Biochemist: A tryptophan sits on a strand at this site, in a HIT domain-containing protein from Actinomycetes. Our minibinder has 93 residues.

The target sequence: MCALGASATDAQIIYKDRAWTAASPVPVPGWIMLFSNRHNEGVWELGVDEAAQFGRLTVLLTGALKEVCDADRVYVMYAGETSLHFHAMLMARGADIPDEWRGPALINQHSELLDPDRANDVLASLRKKLDVMSS

The starting binder: SEEEEAREPVESLLRELRERLEKATSPSVKRLISKMIELLSGAEGSSAESILKTFEVAYQLANFHLMMFGGDDPDLVREIEAVAEELRAIANR

A model of the two together, with the target as the first chain:
């Protein structure tokens, strides 16, 4: 089981529907995990409707992240080697990230990038943006 | 006081973390434990509520590391959670 899904609080969750949940997995500003509510172990196991919604949410969430975080890029990454429950990391990459940390290896800097206060501010801004887009 | 009651679980966890750091062989586990010691040591003199918030960050960090990189020490996550529960009880008094 995905440990985030088992321990996620309302404060960490920014979006939820029947198939998908988006939540902060760690208090790093602009890092969001998008995970499937149904247990599956890879993108190849997604149903057609799940996959279509995943695509829509990925565009919606990365767009919101780019704006809220004033990010140069937003990474989308999933591999599933350690935790089998399907999840995708969405990581806003701002100009302040050193060149040597950029790319897929950014995820290794989670301890160095902790900023709970700013992460919470980003989550609040994301919720507002997502609420407006849904109304 | 709530602050004094909250210090004992934190100090006990810090002692255990230092022992685990000495024995750890994985670089990623060493970085995780070192960061947790840093976070929890920085909570000195804080209210029980502030100490709990720091534990929530440490718990989230440990859980994220376990999820993404695999845990060499799954008991550590359970110990952090147990201390967090004790701190919640103190803060709710």
């Amino acid at each position: 089981m995905c440990a985030l899904g088992a321990s996620a609080t309302d404060a960490q969750i920014i979006y939820k529907d029947r198939a998908w949940t988006a939540a902060s997995p760690v208090p790093v500003p602009g890092w969001i995990m998008l995970f499937s509510n149904r247990h599956n172990e890879g993108v190849w196991e997604l149903g057609v409707d799940e996959a279509a919604q995943f695509g829509r949410l990925t565009v919606l969430l990365t767009g919101a992240l780019k704006e809220v975080c004033d990010a140069d890029r937003v990474y989308v990454m999933y591999a599933g080697e350690t935790s089998l429950h399907f999840h995708a990391m969405l990581m806003a990459r701002g100009a302040d990230i050193p060149d040597e940390w950029r790319g897929p290896a950014l995820i290794n800097q989670h301890s160095e990038l902790l900023d709970p206060d700013r992460a919470n501010d980003v989550l609040a801004s994301l919720r507002k943006k997502l609420d407006v887009m849904s109304s | 006081s709530e602050e004094e009651e909250a210090r004992e679980p934190v100090e006990s966890l810090l002692r255990e973390l230092r022992e685990r750091l000495e024995k750890a062989t994985s670089p990623s586990v060493k970085r995780l434990i070192s960061k947790m010691i840093e976070l929890l040591s920085g909570a000195e003199g804080s209210s029980a509520e502030s100490i709990l918030k720091t534990f929530e960050v440490a718990y989230q960090l440990a859980n994220f590391h376990l999820m993404m990189f695999g845990g060499d020490d799954p008991d550590l996550v359970r110990e952090i959670e147990a201390v967090a529960e004790e701190l919640r009880a103190i803060a709710n008094r």

How do they meet?

Structural biologist: All structures and verdicts here come from computation, not from measured affinities. The binder's Phe64, on helix 3, nestles against that tryptophan, Trp31, and the target's Pro25, Val26, Met89, Ile107 and His110. Helix 2 and the loop after helix 3 also make contact.

Biochemist: The first round swaps two binder residues: Lys35Ile in helix 2 and Phe69Met in that loop.

Structural biologist: The calculation disfavors the pair. Lys35 lay against the target's Ser111 and Leu114, and Phe69 against its His110. The variant has no reliable placement, so I cannot say which swap is responsible.

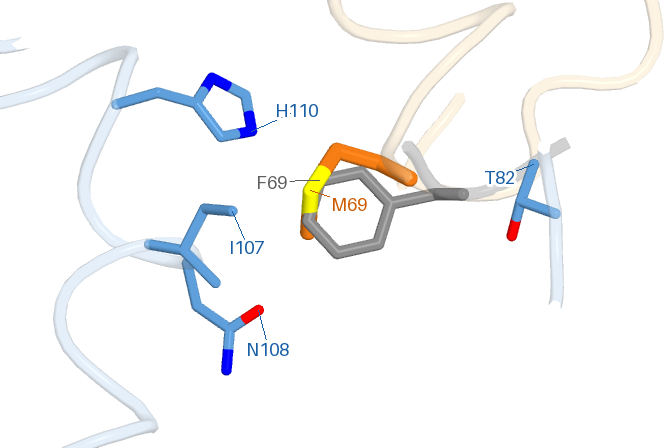
Phe69Met near Thr82, Ile107, Asn108 and His110, with the old side chain gray, the new one orange and target residues blue. The close-ups each come from a single predicted structure, whose polar contacts are dashed; some don't hold up in repeat predictions, and the text doesn't count them.

Biochemist: What about Glu44Lys, Gln60Arg and Phe69Leu?

Structural biologist: Together they are predicted to strengthen binding, and this becomes the working design. On helix 3, Gln60 touched only the target's Pro27. Arg60 also reaches Gln12 and Val26 and hydrogen-bonds to Ser24, including its backbone, so its length and polar tip plausibly help. Leu69 keeps the target's His110 and adds Ile107, while loop position 44 has no lasting contact either way.

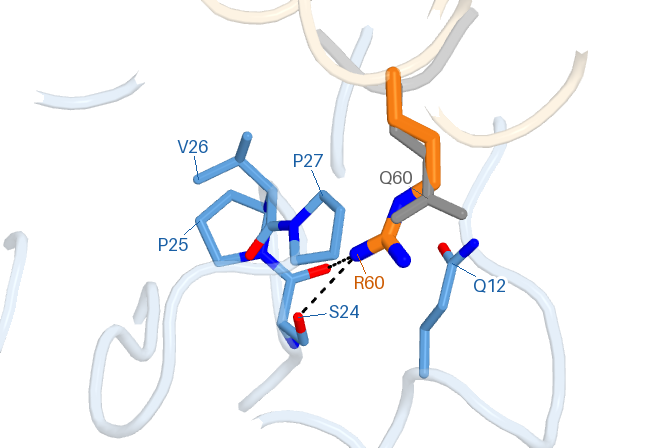
Gln60Arg with target residues Gln12, Ser24, Pro25, Val26 and Pro27.

Biochemist: Next, Arg31Gln in helix 2, with Val57Trp, Tyr59Thr and Phe64Met in helix 3.

Structural biologist: The modelled interface deteriorates sharply, and no dependable pose emerges. Arg31 and Tyr59 only grazed the target, but Val57 packed against its Leu114 and Pro116, and Phe64 filled the hydrophobic pocket by Trp31. Bulk at 57 or loss of the ring at 64 could be to blame.

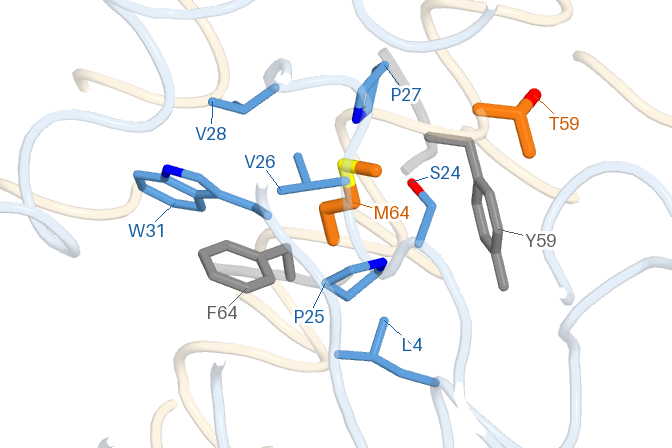
Phe64Met and Tyr59Thr, overlaid on the earlier pose, with target residues Leu4, Pro25, Val26 and Trp31.

Biochemist: And Val29Asp in helix 2, with Leu69Ile?

Structural biologist: The calculation favors them, so both join the working design. Ile69 retains the target's Ile107 and His110 and adds Asn108, while the binder's Leu61 picks up Ser111 and its His65 meets His110. The branched side chain may settle the loop, though Asp29, without steady target contact, could act indirectly.

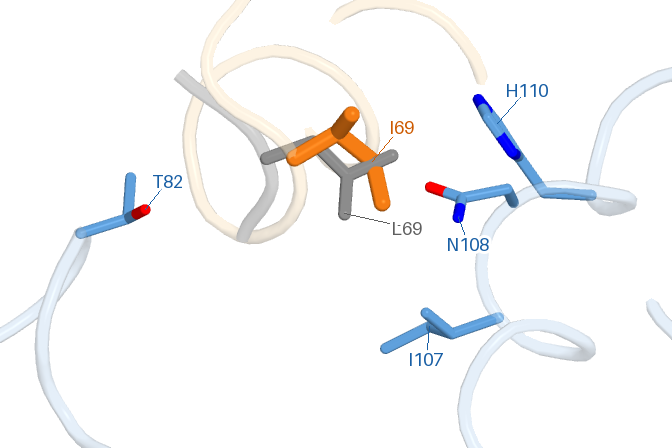
Leu69Ile with target residues Thr82, Ile107, Asn108 and His110.

Biochemist: Suppose we make Lys35Phe, Leu39Trp, Arg60Leu and Leu61Tyr.

Structural biologist: That is expected to reduce affinity. Phe35 keeps the same partners, Trp39 on helix 2 adds the target's Pro116, and Tyr61 hydrogen-bonds to its His110. But leucine at 60 cannot hydrogen-bond to Ser24 and also loses Val26, which may outweigh those gains.

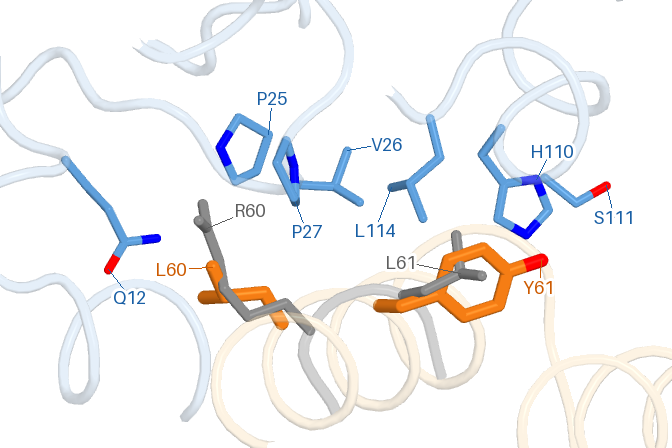
Arg60Leu and Leu61Tyr with target residues Gln12, Pro27, His110, Ser111 and Leu114.

Biochemist: How do Arg31Tyr, Met68Tyr and Ile69Leu fare?

Structural biologist: They are predicted to destabilize the complex substantially. The binder's Arg31 had hydrogen-bonded to the target's Asn108 backbone, whereas tyrosine just rests on Ser111. At the end of helix 3, Tyr68 trades the target's Met89 for Ser83, and Leu69 lets go of Asn108. A rigid ring may fit there less well than flexible methionine.

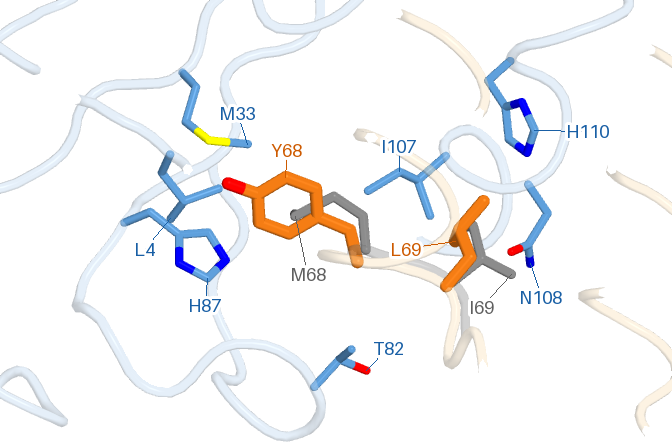
Met68Tyr and Ile69Leu with target residues Leu4, Met33, His87, Ile107 and Asn108.

Biochemist: Take Arg31Met, Arg60Gln and Leu61Met.

Structural biologist: The prediction is weaker binding. Met31 lies against the target's Glu112 without the Asn108 hydrogen bond, Gln60 retreats to Pro27 alone, and Met61 loses His110. Giving up both arginines' hydrogen bonds is a plausible cost.

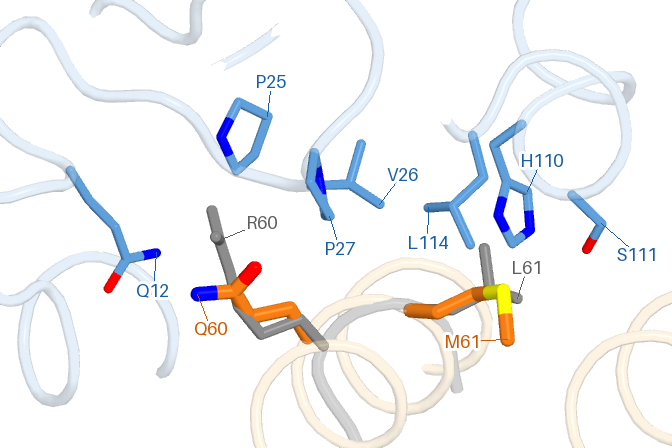
Arg60Gln and Leu61Met with target residues Gln12, Val26, Pro27, His110 and Leu114.

Biochemist: What happens with Phe55Leu, Leu61Ala, His65Gln and Ile69Leu?

Structural biologist: The modelled interface improves, making this the working design. Ala61 gives up packing on the target's His110 and Ser111 but keeps Leu114, and its backbone now hydrogen-bonds to His110. Gln65 still touches that histidine, without the hydrogen bond His65 made. Leu69 keeps only Ile107, and position 55 stays out of steady contact. A small residue at 61 may let helix 3 sit closer, as the binder's Val57 gains Pro27, but no swap is isolated.

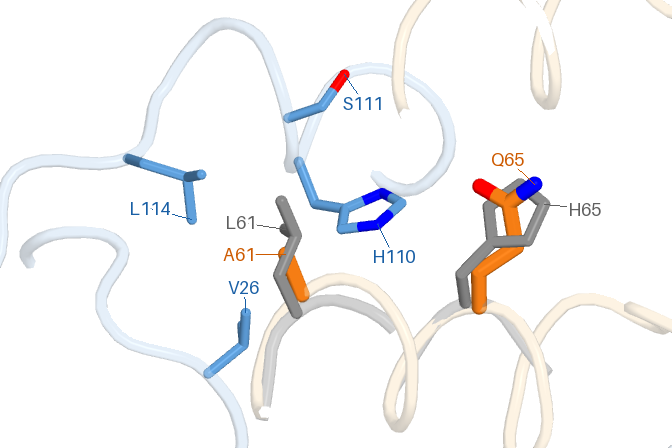
Leu61Ala and His65Gln with target residues Val26, His110, Ser111 and Leu114.

Biochemist: Now Leu39Val, Tyr59Phe, Asn63Ile and Leu69Gln.

Structural biologist: These are strongly disfavored by the calculation. Val39 and Phe59 have no steady partners, and Ile63 gains the target's Leu4. Polar Gln69, however, leaves Ile107 and merely brushes Thr82, and the Ala61 hydrogen bond disappears. Losing the loop's hydrophobic contact may matter.

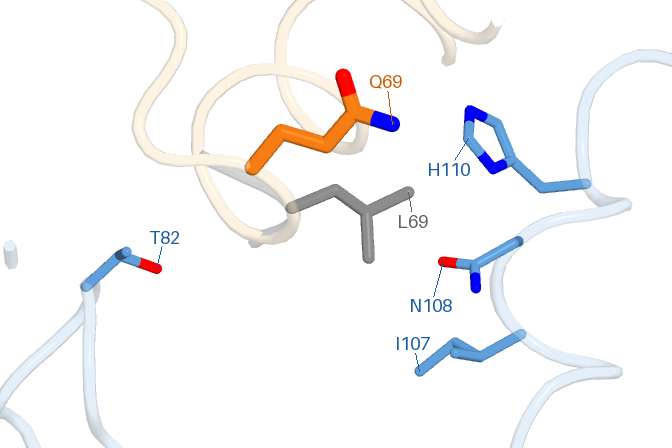
Leu69Gln with target residues Thr82, Ile107, Asn108 and His110.

Biochemist: And Leu39Phe, Ala61Val, Met68Ile and Leu69Gln?

Structural biologist: A large drop in affinity is expected. Phe39 packs on the target's Leu114 and Gln69 hydrogen-bonds to its Asn108, but the hydrogen bonds from the binder's Arg31 and position 61 vanish. Ile68 moves from the target's Met33 and His87 to Ile107, perhaps because it lacks methionine's reach.

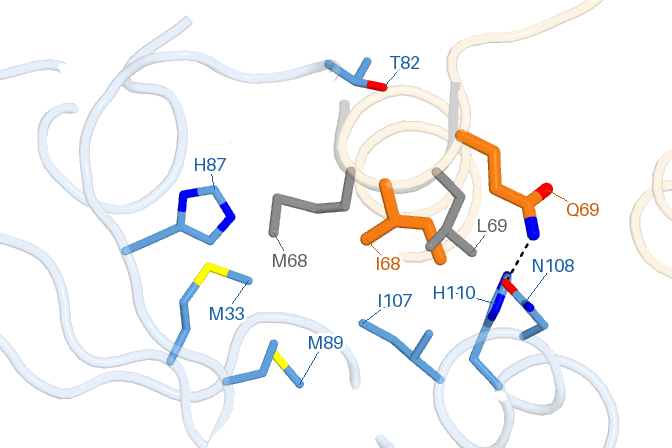
Met68Ile and Leu69Gln with target residues Met33, His87, Ile107 and Asn108.

Biochemist: Consider Phe64Val, Gln65His and Met68His, plus Glu81Trp in helix 4.

Structural biologist: The complex is predicted to be far less stable. Val64 reaches only the target's Pro25 and Val26, abandoning Trp31, Met89, Ile107 and His110. The new histidines at 65 and 68 hydrogen-bond to the target's His110 and His87, respectively, but probably cannot make up for an underfilled pocket. Trp81 finds no steady partner.

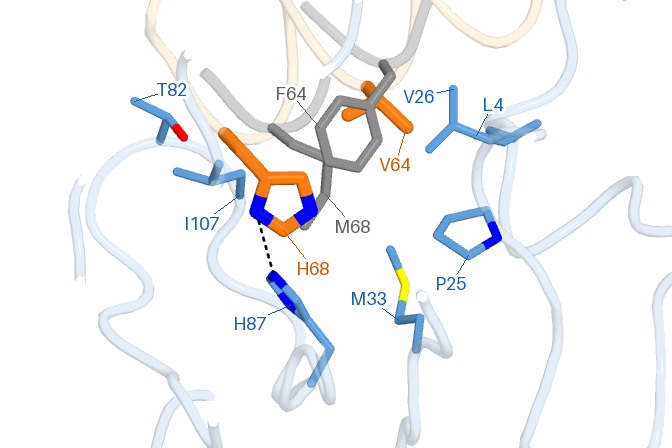
Phe64Val and Met68His with target residues Pro25, Val26, Met33, His87 and Ile107.

Biochemist: What of Val57Asn, Arg60Lys, Phe64Ala and Met67Val, all in helix 3?

Structural biologist: Predicted binding weakens greatly, with no trustworthy pose to inspect. Alanine removes the pocket-filling ring, and asparagine puts a polar group where valine met the target's Pro27, Leu114 and Pro116. Either could be costly.

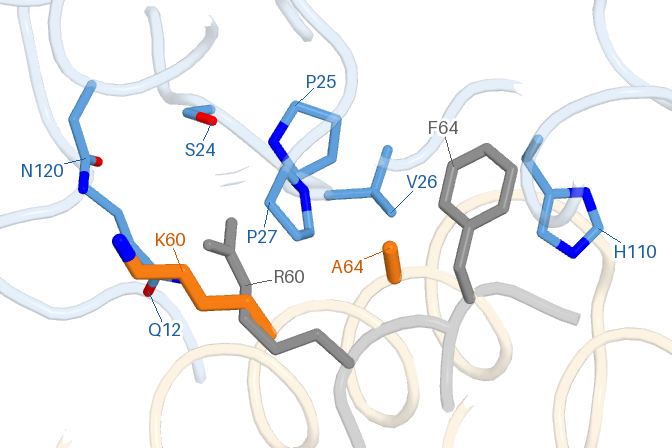
Phe64Ala and Arg60Lys with target residues Gln12, Ser24, Pro25, Val26 and His110.

Biochemist: Then Arg31Pro, Lys35Phe, Arg60Ile and Phe64Tyr?

Structural biologist: The calculation heavily disfavors this set, and the binder's placement is uncertain. Neither replacement for arginine can make its side-chain hydrogen bonds, proline may disrupt helix 2, and tyrosine would bring a hydroxyl into a largely nonpolar pocket. Those are chemical guesses.

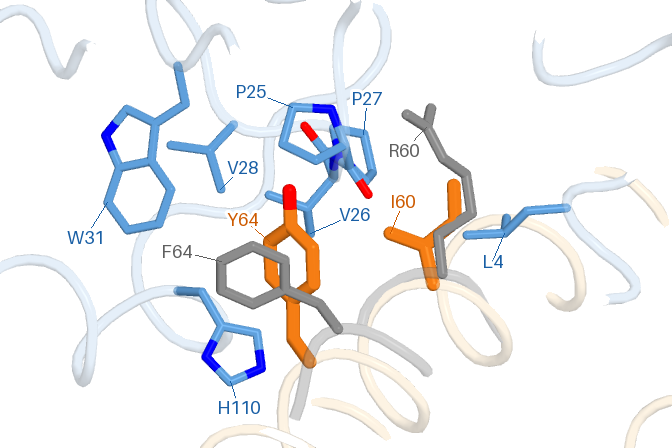
Phe64Tyr and Arg60Ile, overlaid on the earlier pose, with target residues Pro25, Val26, Trp31 and His110.

Biochemist: How about Glu56Trp, Arg60Lys, Asn63Ser and Met67Val?

Structural biologist: Predicted binding is essentially unchanged, so the working design stands. Lys60 keeps only the target's Pro27, losing the Ser24 hydrogen bonds. But Trp56, a helical turn away, packs on Gln12 and Pro27 where glutamate hardly reached, which may compensate. Positions 63 and 67 remain marginal.

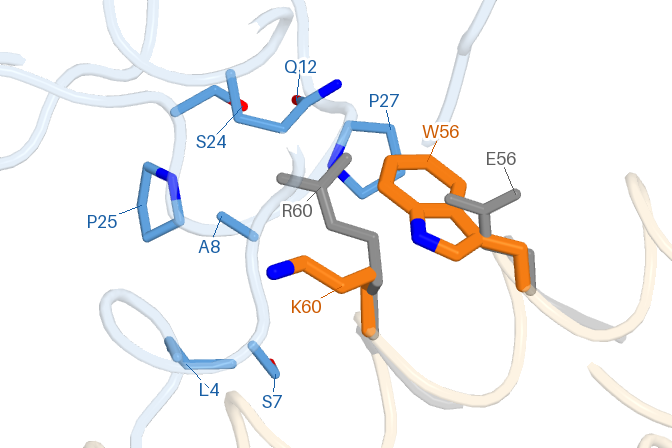
Arg60Lys and Glu56Trp with target residues Gln12, Ser24, Pro25 and Pro27.

Biochemist: Next come Lys35Tyr, Asn63Ser and Met67Glu.

Structural biologist: The modelled interface deteriorates markedly. Tyr35 shifts from the target's Ser111 to Leu114, Ser63 drifts from Leu4, and Glu67, like methionine, skims Thr82 and Ser83. The binder's Val57 loses Pro27, while its Arg31 gains a salt bridge to Glu112. These modest changes don't explain so large a decline.

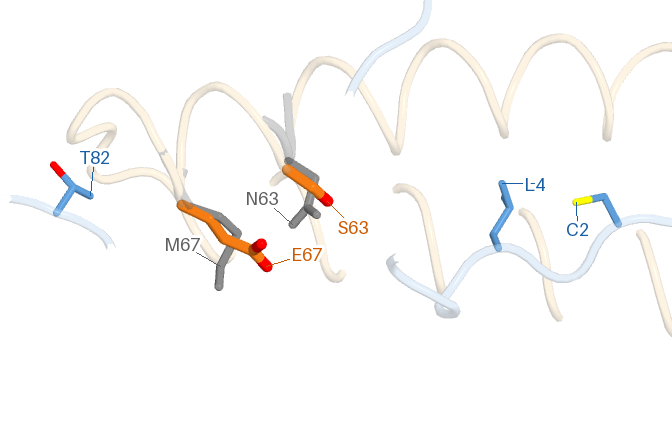
Met67Glu and Asn63Ser with target residues Cys2, Leu4 and Thr82.

Biochemist: And Leu39Val, Arg60Lys and Met67Gln?

Structural biologist: Lower affinity is expected. Val39 loses a faint contact with the target's Leu114, and Gln67 gains Leu4. Lys60 again holds only Pro27, now without Trp56 beside it, which fits the idea that the tryptophan compensated.

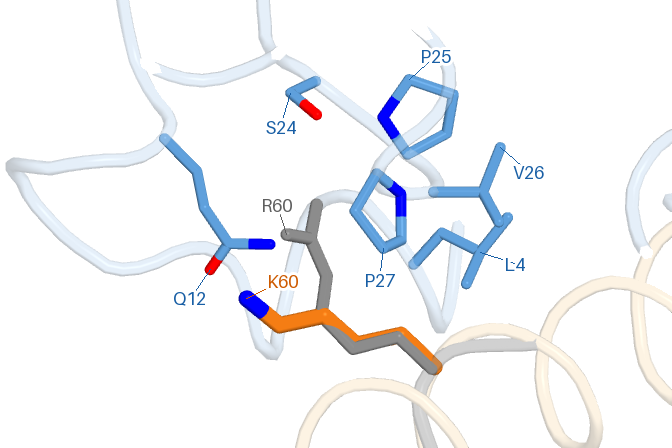
Arg60Lys with target residues Gln12, Ser24, Val26 and Pro27.

Biochemist: What do Tyr59Trp and Ala61Arg do?

Structural biologist: They are predicted to destabilize the complex severely. Trp59 scarcely reaches the target's Ser7. Arg61 packs on His110, Ser111 and Leu114 and hydrogen-bonds to Ser111, but its backbone bond to His110 goes. The binder's Arg31 also loses its bond to Asn108, and Lys35 leaves Ser111, suggesting that the long side chain crowds helix 2 away.

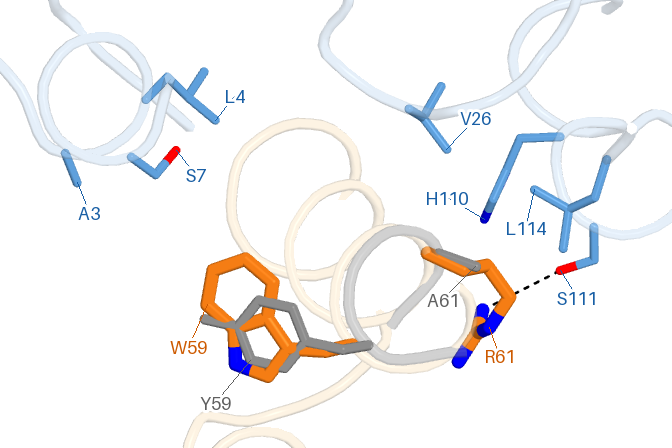
Ala61Arg and Tyr59Trp with target residues Ser7, His110, Ser111 and Leu114.

Biochemist: Which design comes out best overall?

Structural biologist: The working design from round eight, with a confidently modelled interface and far stronger predicted binding than the start. It carries Val29Asp, Glu44Lys, Phe55Leu, Gln60Arg, Leu61Ala, His65Gln and Phe69Leu.

Its sequence: SEEEEAREPVESLLRELRERLEKATSPSDKRLISKMIELLSGAKGSSAESILKTLEVAYRAANFQLMMLGGDDPDLVREIEAVAEELRAIANR

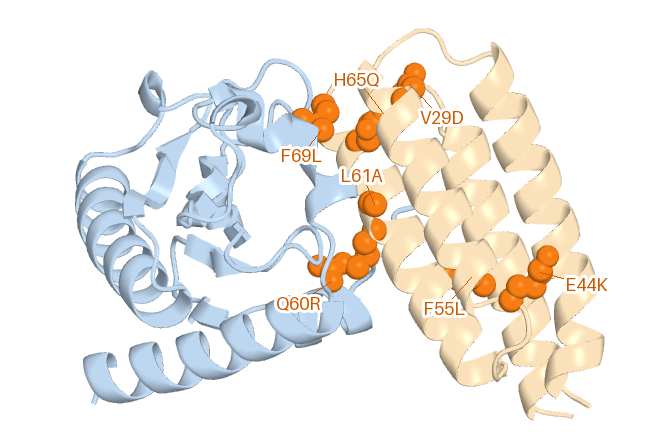
The whole final complex, target pale blue and binder pale orange, with side chains that differ from the start as orange spheres.

Biochemist: So what does this target want from a binder?

Structural biologist: The swaps came in groups, so single positions are inferences. The predictions favor phenylalanine at 64, filling the pocket by the target's Trp31, with compact valine at 57 against Pro27, Leu114 and Pro116, and flexible methionine at 68 against Met33 and His87. At 69, they favor leucine or isoleucine on the target's Ile107.

Around that hydrophobic core, they favor arginines at 60 and 31, hydrogen-bonding to the target's Ser24 and Asn108 backbone, though Lys60 is tolerated in a set including Trp56. Small Ala61 and Gln65 suit the target's His110, with Lys35 beside Ser111.

They argue against replacing Phe64 or Met68, putting glutamine at 69, or adding bulk at 61, even when the new side chain offers a hydrogen bond of its own.